Target, bacterial segregation and condensation protein B: MSEDNLKSVMEALLFASDKPLTIEQARKVLDNLEASEIRRMLDELKNDYQQSNRGLRIVEVAGGFQMTTAPTFATFLKKLFKARHVERLSRPALETLAIIAYKQPVTKMEIESLRSVNVDGVISNLLDKNLVRIAGRKKAPGRPFVFGTTRQFLEYFGLKTLEELPKMEEFSNLAAEKEIEPIESVNISEVKDGDEKRSPAPFNRAGQEEEGRAG

Starting minibinder, 66 residues: GEEQFRGMPYAEEVRDFALLLFMLAANEKGSRKLRILAASALADVVAARDEKEFRKVKEKYEKYFQ

Modelled complex:
Amino acid sequence: MSEDNLKSVMEALLFASDKPLTIEQARKVLDNLEASEIRRMLDELKNDYQQSNRGLRIVEVAGGFQMTTAPTFATFLKKLFKARHVERLSRPALETLAIIAYKQPVTKMEIESLRSVNVDGVISNLLDKNLVRIAGRKKAPGRPFVFGTTRQFLEYFGLKTLEELPKMEEFSNLAAEKEIEPIESVNISEVKDGDEKRSPAPFNRAGQEEEGRAG
Amino acid sequence: GEEQFRGMPYAEEVRDFALLLFMLAANEKGSRKLRILAASALADVVAARDEKEFRKVKEKYEKYFQ
Repeated sequence: MSEDNLKSVMEALLFASDKPLTIEQARKVLDNLEASEIRRMLDELKNDYQQSNRGLRIVEVAGGFQMTTAPTFATFLKKLFKARHVERLSRPALETLAIIAYKQPVTKMEIESLRSVNVDGVISNLLDKNLVRIAGRKKAPGRPFVFGTTRQFLEYFGLKTLEELPKMEEFSNLAAEKEIEPIESVNISEVKDGDEKRSPAPFNRAGQEEEGRAG
Repeated sequence: GEEQFRGMPYAEEVRDFALLLFMLAANEKGSRKLRILAASALADVVAARDEKEFRKVKEKYEKYFQ
């Protein structure tokens, strides 16, 4: 195998690896190469990327080599990840967001009435993610804020306008008539918030964290 | 930003199911347990990485909405 082909294989391994690629891991894939040869090729590939004006770099970290983004583009990536971060909303956040989307303009107290819990933290989180906004104040004692959705909310669900939301009248008869039995295999009392381990989103590969290998 | 579900072979089905769950989570005429279940299912749909995982999530939760 030519040296150029070996560099291309290394590049593919680095791209496909979500953790730093060690010399030993590369040796297991590229039989009959000495560790010194693999290291030399990785260092050359790293230098090639460092000298190119590309969006990617190769860095040596934690005993291995990793493909990462170039630091000069961090500002653009922060914008991208901030938008995608809101895609990993917890169940309480999604429930609250749904209430706001369908009942807007709606006050915190009205939301709490439907959820039967305090929602201060959830609303603060949704505001920080720009999925909801303060849409004004209600003419009521205390002049409480009313909340509504944003353009970012529409992007989150792939909607062109709020009118694309399903209409409750067309569905409410089915939901209102069904009694739902307790979920034996899924514990509703256990909250699967963003603080718990979760599977990655189907179209967000860039933010995939390690799931430990199943023991 | 881009729409999260666009560009997948099953993307329209994912979007429609997610929107149904979203509506159920807001439906005040539904029981509180139904609303919590719908929100939980929606979180799992958003977390699904591919069509196979989506199908497992949909199969897991559909029996509670039939």

In the starting complex, binder helix 1 lay against a hydrophobic target surface that included A98, Y102, F153, F157, P166 and F171. Helix 2 ran past target R91, L94 and E95, while target K103 and E164 formed salt bridges with the binder. All structures and binding effects here were computed, and experiments would be needed to confirm them.

## R15K+I36R

Predicted affinity for the R15K+I36R variant rose sharply, making it the running best. In helix 1, K15 kept the hydrogen bond to the target G158 backbone but lost the salt bridge to E164. In helix 2, I36 had rested against target R91 and I188, whereas R36 put a like charge near R91. The binder also shifted, and these contacts did not explain the gain.

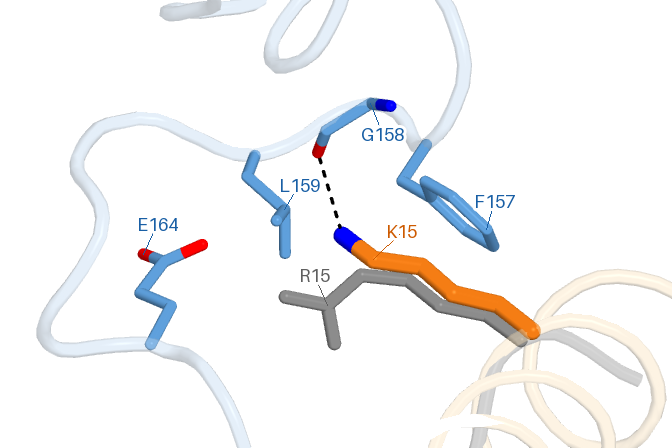
R15K near target F157, G158, L159 and E164, with the old binder overlaid on the new pose, the old side chain gray, the new one orange and target residues blue. Here and below, any dashes link polar atoms that lie close in one sampled model; the description keeps to bonds found in a majority of the models.

## F22L+G30A

With F22L+G30A, the binder was predicted to grip the target better, and both substitutions were kept. In helix 1, the smaller L22 retained target A98, Y102, F153 and F157 but gave up L97, A101 and L165. Loop residue A30 reached target F171, where glycine had lacked a stable partner. As the binder moved, K15 paired with target E164 and N27 hydrogen-bonded to the target M168 backbone. Better seating may explain the gain, though neither substitution was tested alone.

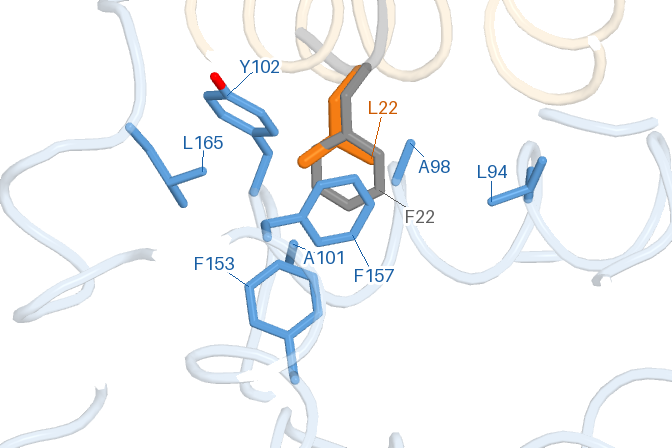
F22L among target A98, Y102, F153 and F157.

## A30T+L34F

The A30T+L34F mutant was expected to bind about as well as the running best, which stayed in place. Binder A30 and helix 2 residue L34 had both touched target F171. In a shifted pose, T30 met target A175 instead, and F34 met A175 and I180. Binder L37 also reached I180, but N27 lost its hydrogen bond, suggesting an even trade.

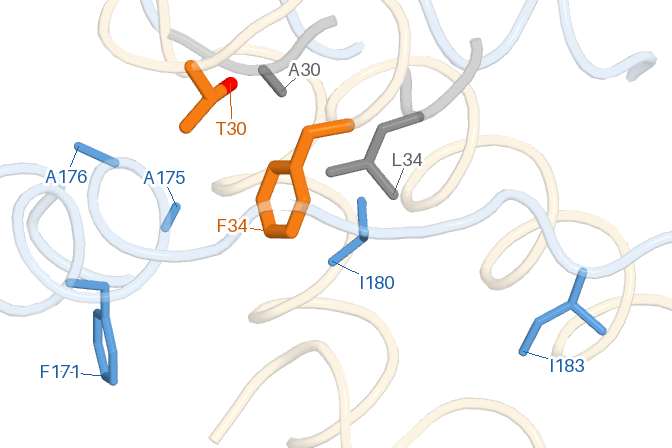
A30T and L34F beside target F171, A175 and I180.

## M8S+A43E

Modelled affinity for M8S+A43E was essentially unaltered, and the pair was dropped. Binder loop position 8 held no lasting contact with either side chain in this comparison. In helix 2, A43 had only grazed the target, while the longer E43 lay against target S90, R91 and L94 as the binder shifted. The added contact brought no evident benefit.

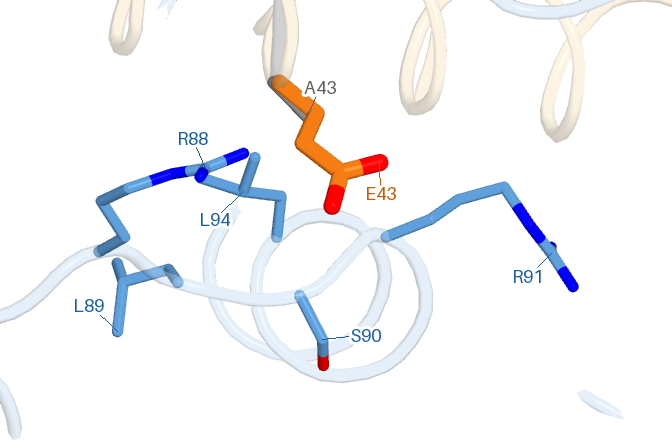
A43E near target S90, R91 and L94, with the old binder overlaid on the new pose.

## N27Y+S31K

The N27Y+S31K variant showed poorer predicted binding and was set aside. In the loop after helix 1, Y27 touched target M168, A175 and A176 but lacked asparagine's hydrogen bond to the M168 backbone. K31 formed a salt bridge with target E179, where serine had been unengaged. The pose changed, and binder L34 left target F171. The new charge pair may have been too little to offset these losses.

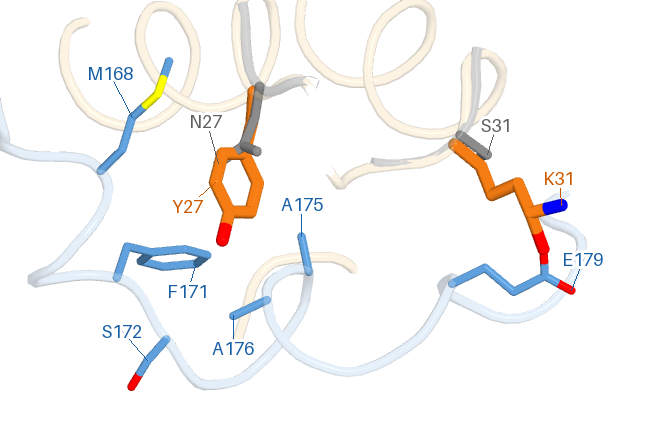
N27Y and S31K with target M168, A175, A176 and E179.

## E2L+L24V

Predicted affinity for the E2L+L24V variant went up, and it became the running best. E2, in the binder's N-terminal loop, had made no persistent contact. L2 settled against target F157 and formed a backbone-to-backbone hydrogen bond with Y156. In helix 1, V24 touched target F171 as leucine had, and the adjusted pose brought binder Y64 onto target I180. Hydrophobic anchoring of the N terminus was a plausible cause, although it was not isolated from L24V.

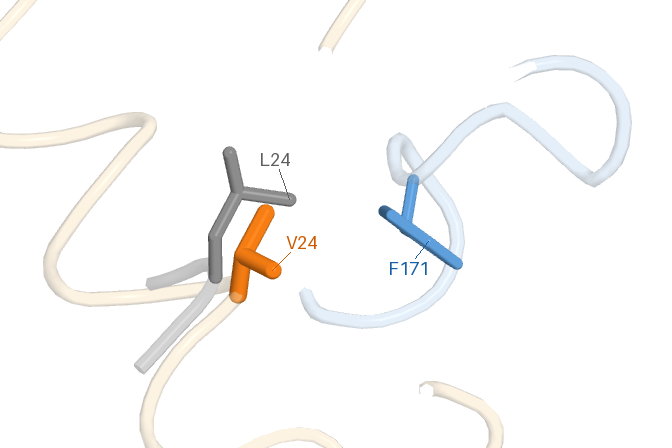
L24V beside target F171.

## L37Y+Y64I

With L37Y+Y64I, the modelled grip stayed about the same, and neither substitution was retained. L37 in helix 2 and Y64 in helix 3 had both leaned on target I180, and neither replacement held a consistent contact. Elsewhere, binder R6 gained target V61 and K15 drew against target G158. The I180 contacts therefore seemed dispensable or easily compensated.

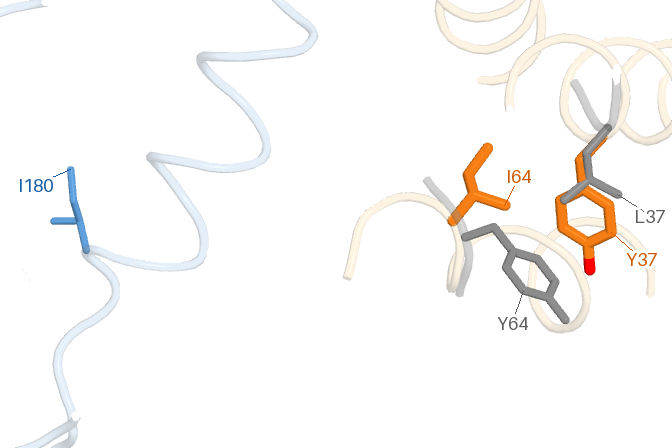
L37Y and Y64I near target I180.

## R6I+L42F

The R6I+L42F mutant was expected to bind far less avidly than the running best and was discarded. Binder loop residue I6 still touched target V59 but could not make arginine's hydrogen bond to the E155 backbone. In helix 2, F42 added target Y156 to leucine's partners, L94 and F157. Farther away, binder R32 and R35 lost their hydrogen bonds to target S116 and L114, and E28 no longer lay against target K103. The missing bond at position 6, the bulkier ring at 42, or both may have unsettled the interface.

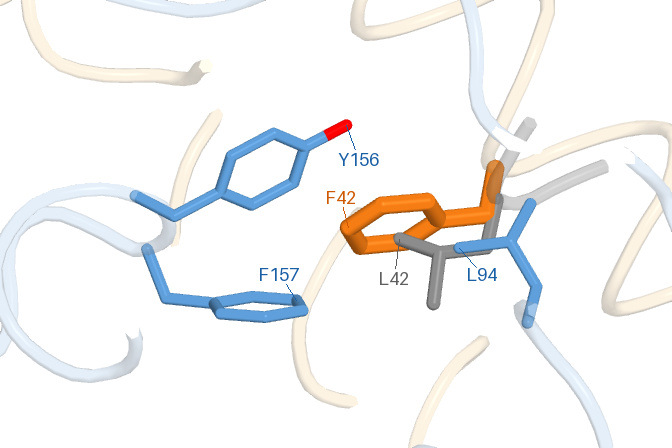
L42F with target L94, Y156 and F157.

## L20I+S40Q

Computed affinity for L20I+S40Q was about level with the running best, which was retained. Position 20 in helix 1 only brushed target P166 before and after, and Q40 in helix 2 met target R91 as serine had. Binder N27 and A30 slipped off target F171 without apparent cost.

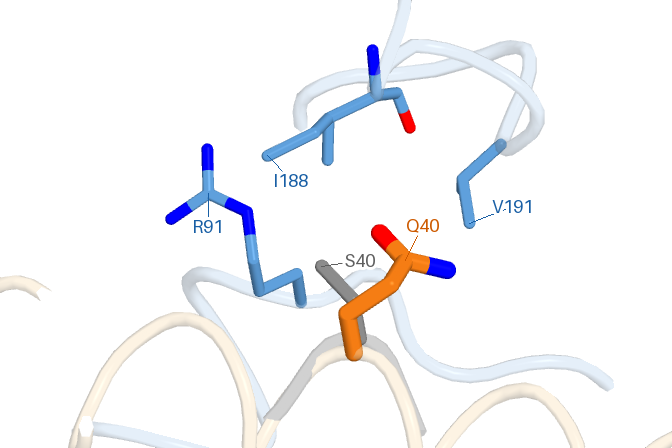
S40Q near target R91, I188 and V191.

## K29G+A39R

The K29G+A39R variant showed much poorer predicted binding and was rejected. Binder loop residue K29 had scarcely reached target A176, while A39 in helix 2 had sat against target E95. The variant could not be placed reliably on the target, so its contacts were unknown. Arginine may have been too large for that spot despite the nearby acid, or glycine may have loosened the loop.

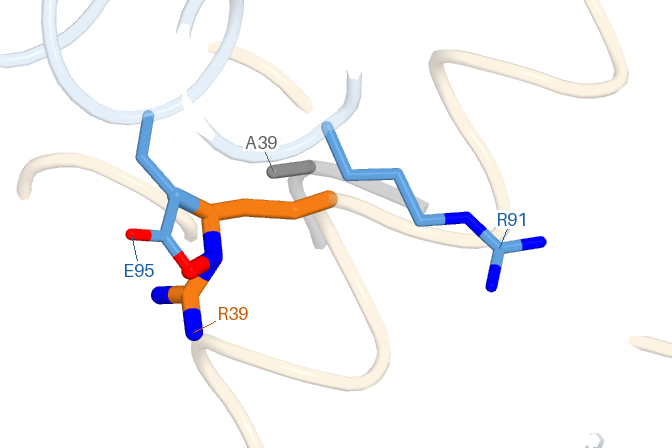
A39R with target R91 and E95.

## A26S+R35G

Predicted affinity for the A26S+R35G variant went down, so it was not carried forward. In helix 1, S26 kept alanine's contacts with target A98 and Y102 but brought a hydroxyl to a largely nonpolar patch. In helix 2, G35 lost arginine's hydrogen bond to the target L114 backbone and merely skimmed E95. Binder N27 also lost its hydrogen bond, and L20 and F65 replaced N27 and A30 against target F171. Either substitution could have been responsible.

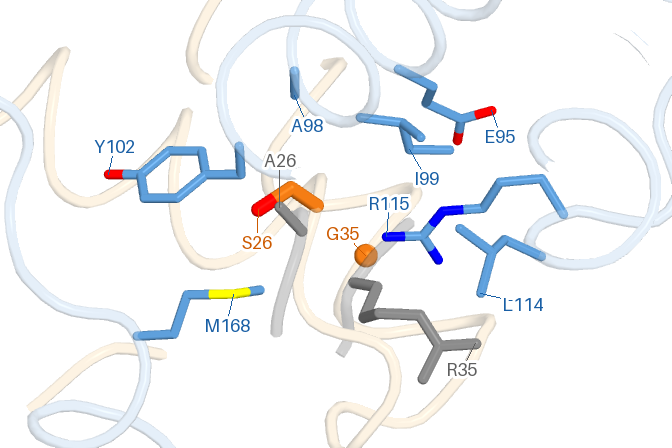
A26S and R35G near target E95, A98, Y102 and L114.

## L20F+R49D

With L20F+R49D, the binder was predicted to hold the target about equally well, leaving the running best unchanged. In helix 1, F20 stayed at the fringe of target P166 despite its size. Loop residue R49 had hardly touched target R88, whereas D49 formed a salt bridge with target K78. Binder M8 gained target T72, and E28 lost close contact with target K103. Exposed charge pairs often contribute little, which may have applied here.

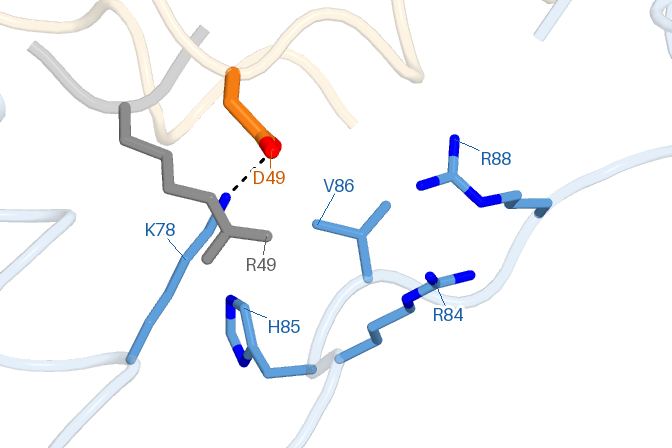
R49D near target K78 and R88.

## Q4N+V46L

The Q4N+V46L mutant was expected to bind much as the running best did and was not adopted. Binder loop position 4 had no regular partner with either amide. In helix 2, L46 kept valine's contact with target Y156 and extended to L94, suggesting room for a larger side chain but little reward for it.

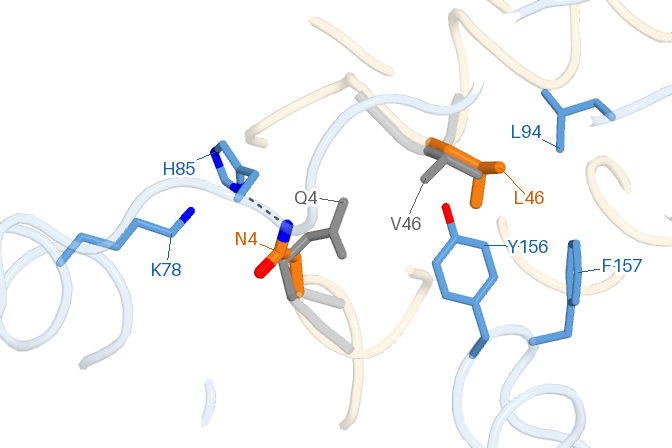
Q4N and V46L with target L94, Y156 and F157.

## D50E+Q66W

Modelled affinity for D50E+Q66W was effectively unaltered, and the running best stood. Either acid at binder loop position 50 paired with target K78. At the C terminus, W66 rested on target L174, which glutamine had only grazed. The pose shifted and binder Y64 left target I180, perhaps cancelling any gain.

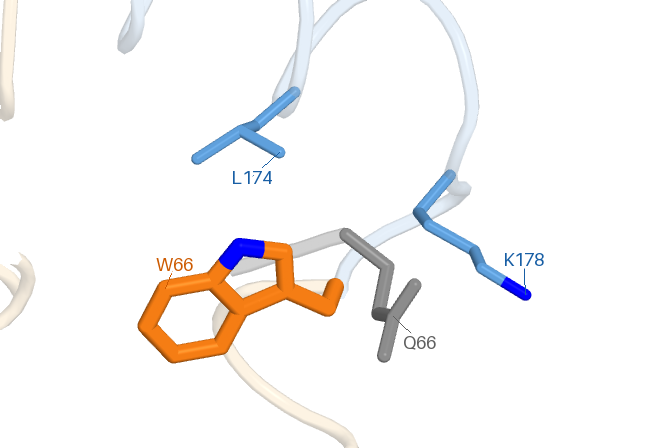
Q66W beside target L174 and K178.

## P9W+R36N

The P9W+R36N variant showed weaker computed binding and was dropped. Unlike proline, loop residue W9 engaged target Y156 and F157, hydrogen-bonding to the Y156 backbone. Binder L2 lost its hold on those same residues, suggesting competition for one patch. In helix 2, R36 had lightly touched target E95 and R115, and N36 was similarly marginal near R91 and E95. In the altered pose, binder R35 also lost its bond to target L114, which may have contributed.

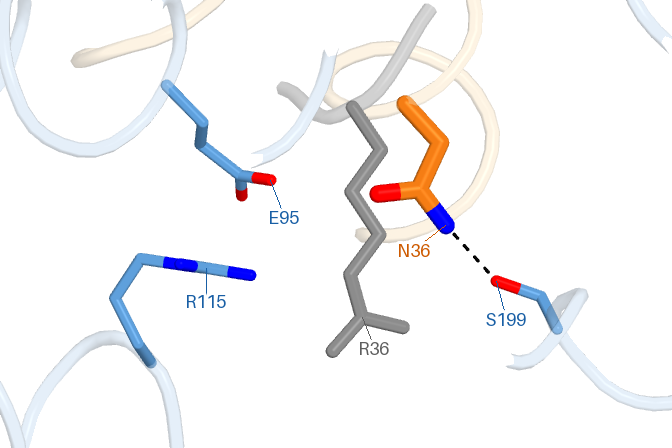
R36N near target E95 and R115.

## S40E+A47E

Predicted affinity for the S40E+A47E variant stayed about the same, and it was not kept. Both helix 2 positions retained their target partners, R91 for E40 and R88 for E47, and E47 added a salt bridge to R88. Binder N27 lost contact with target F171. The cost of stripping water from the charges may have offset their attraction.

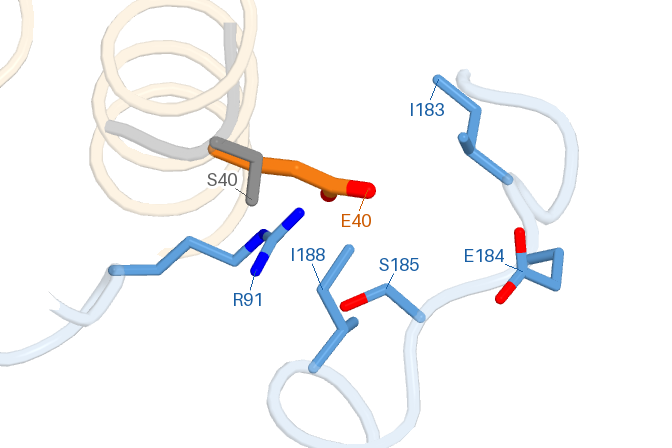
S40E near target R91, I183 and I188.

## The best design and what the target favors

The overall best design: GLEQFRGMPYAEEVKDFALLLLMVAANEKASRKLRRLAASALADVVAARDEKEFRKVKEKYEKYFQ

It carried E2L+R15K+F22L+L24V+G30A+I36R and was predicted to bind far better than the start, with a confidently modelled interface.

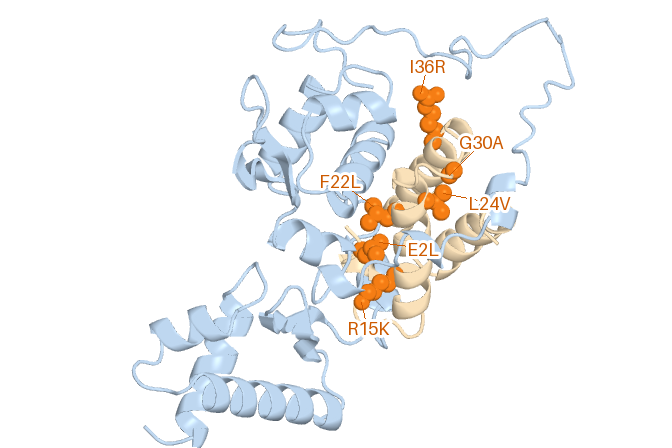
The final complex, with the target pale blue, the binder pale orange and side chains that differ from the start as orange spheres.

The predictions favored a nonpolar core of modest side chains. Binder L19, L22, M23 and A26 covered the target surface around A98, Y102, F157 and P166. Binder V24, A30 and L34 gathered at target F171, while L2, L42 and V46 covered target Y156 and F157.

Around that core, they favored hydrogen-bond donors facing the target backbone: binder R6 to E155, K15 to G158, N27 to M168 and R35 to L114. Every weaker variant that could be placed had lost at least one of these bonds, although a neutral variant also lost the N27 bond. K15 with R36 was strongly favored, for reasons the contacts left unclear.

Extra salt bridges and peripheral bulk brought no predicted net gain. Because substitutions came in pairs, the warnings remained tentative: the predictions favored keeping binder position 39 small, 42 aliphatic and 26 nonpolar, avoiding a large residue at 9 that competes with L2, and preserving the donors at 6, 27 and 35.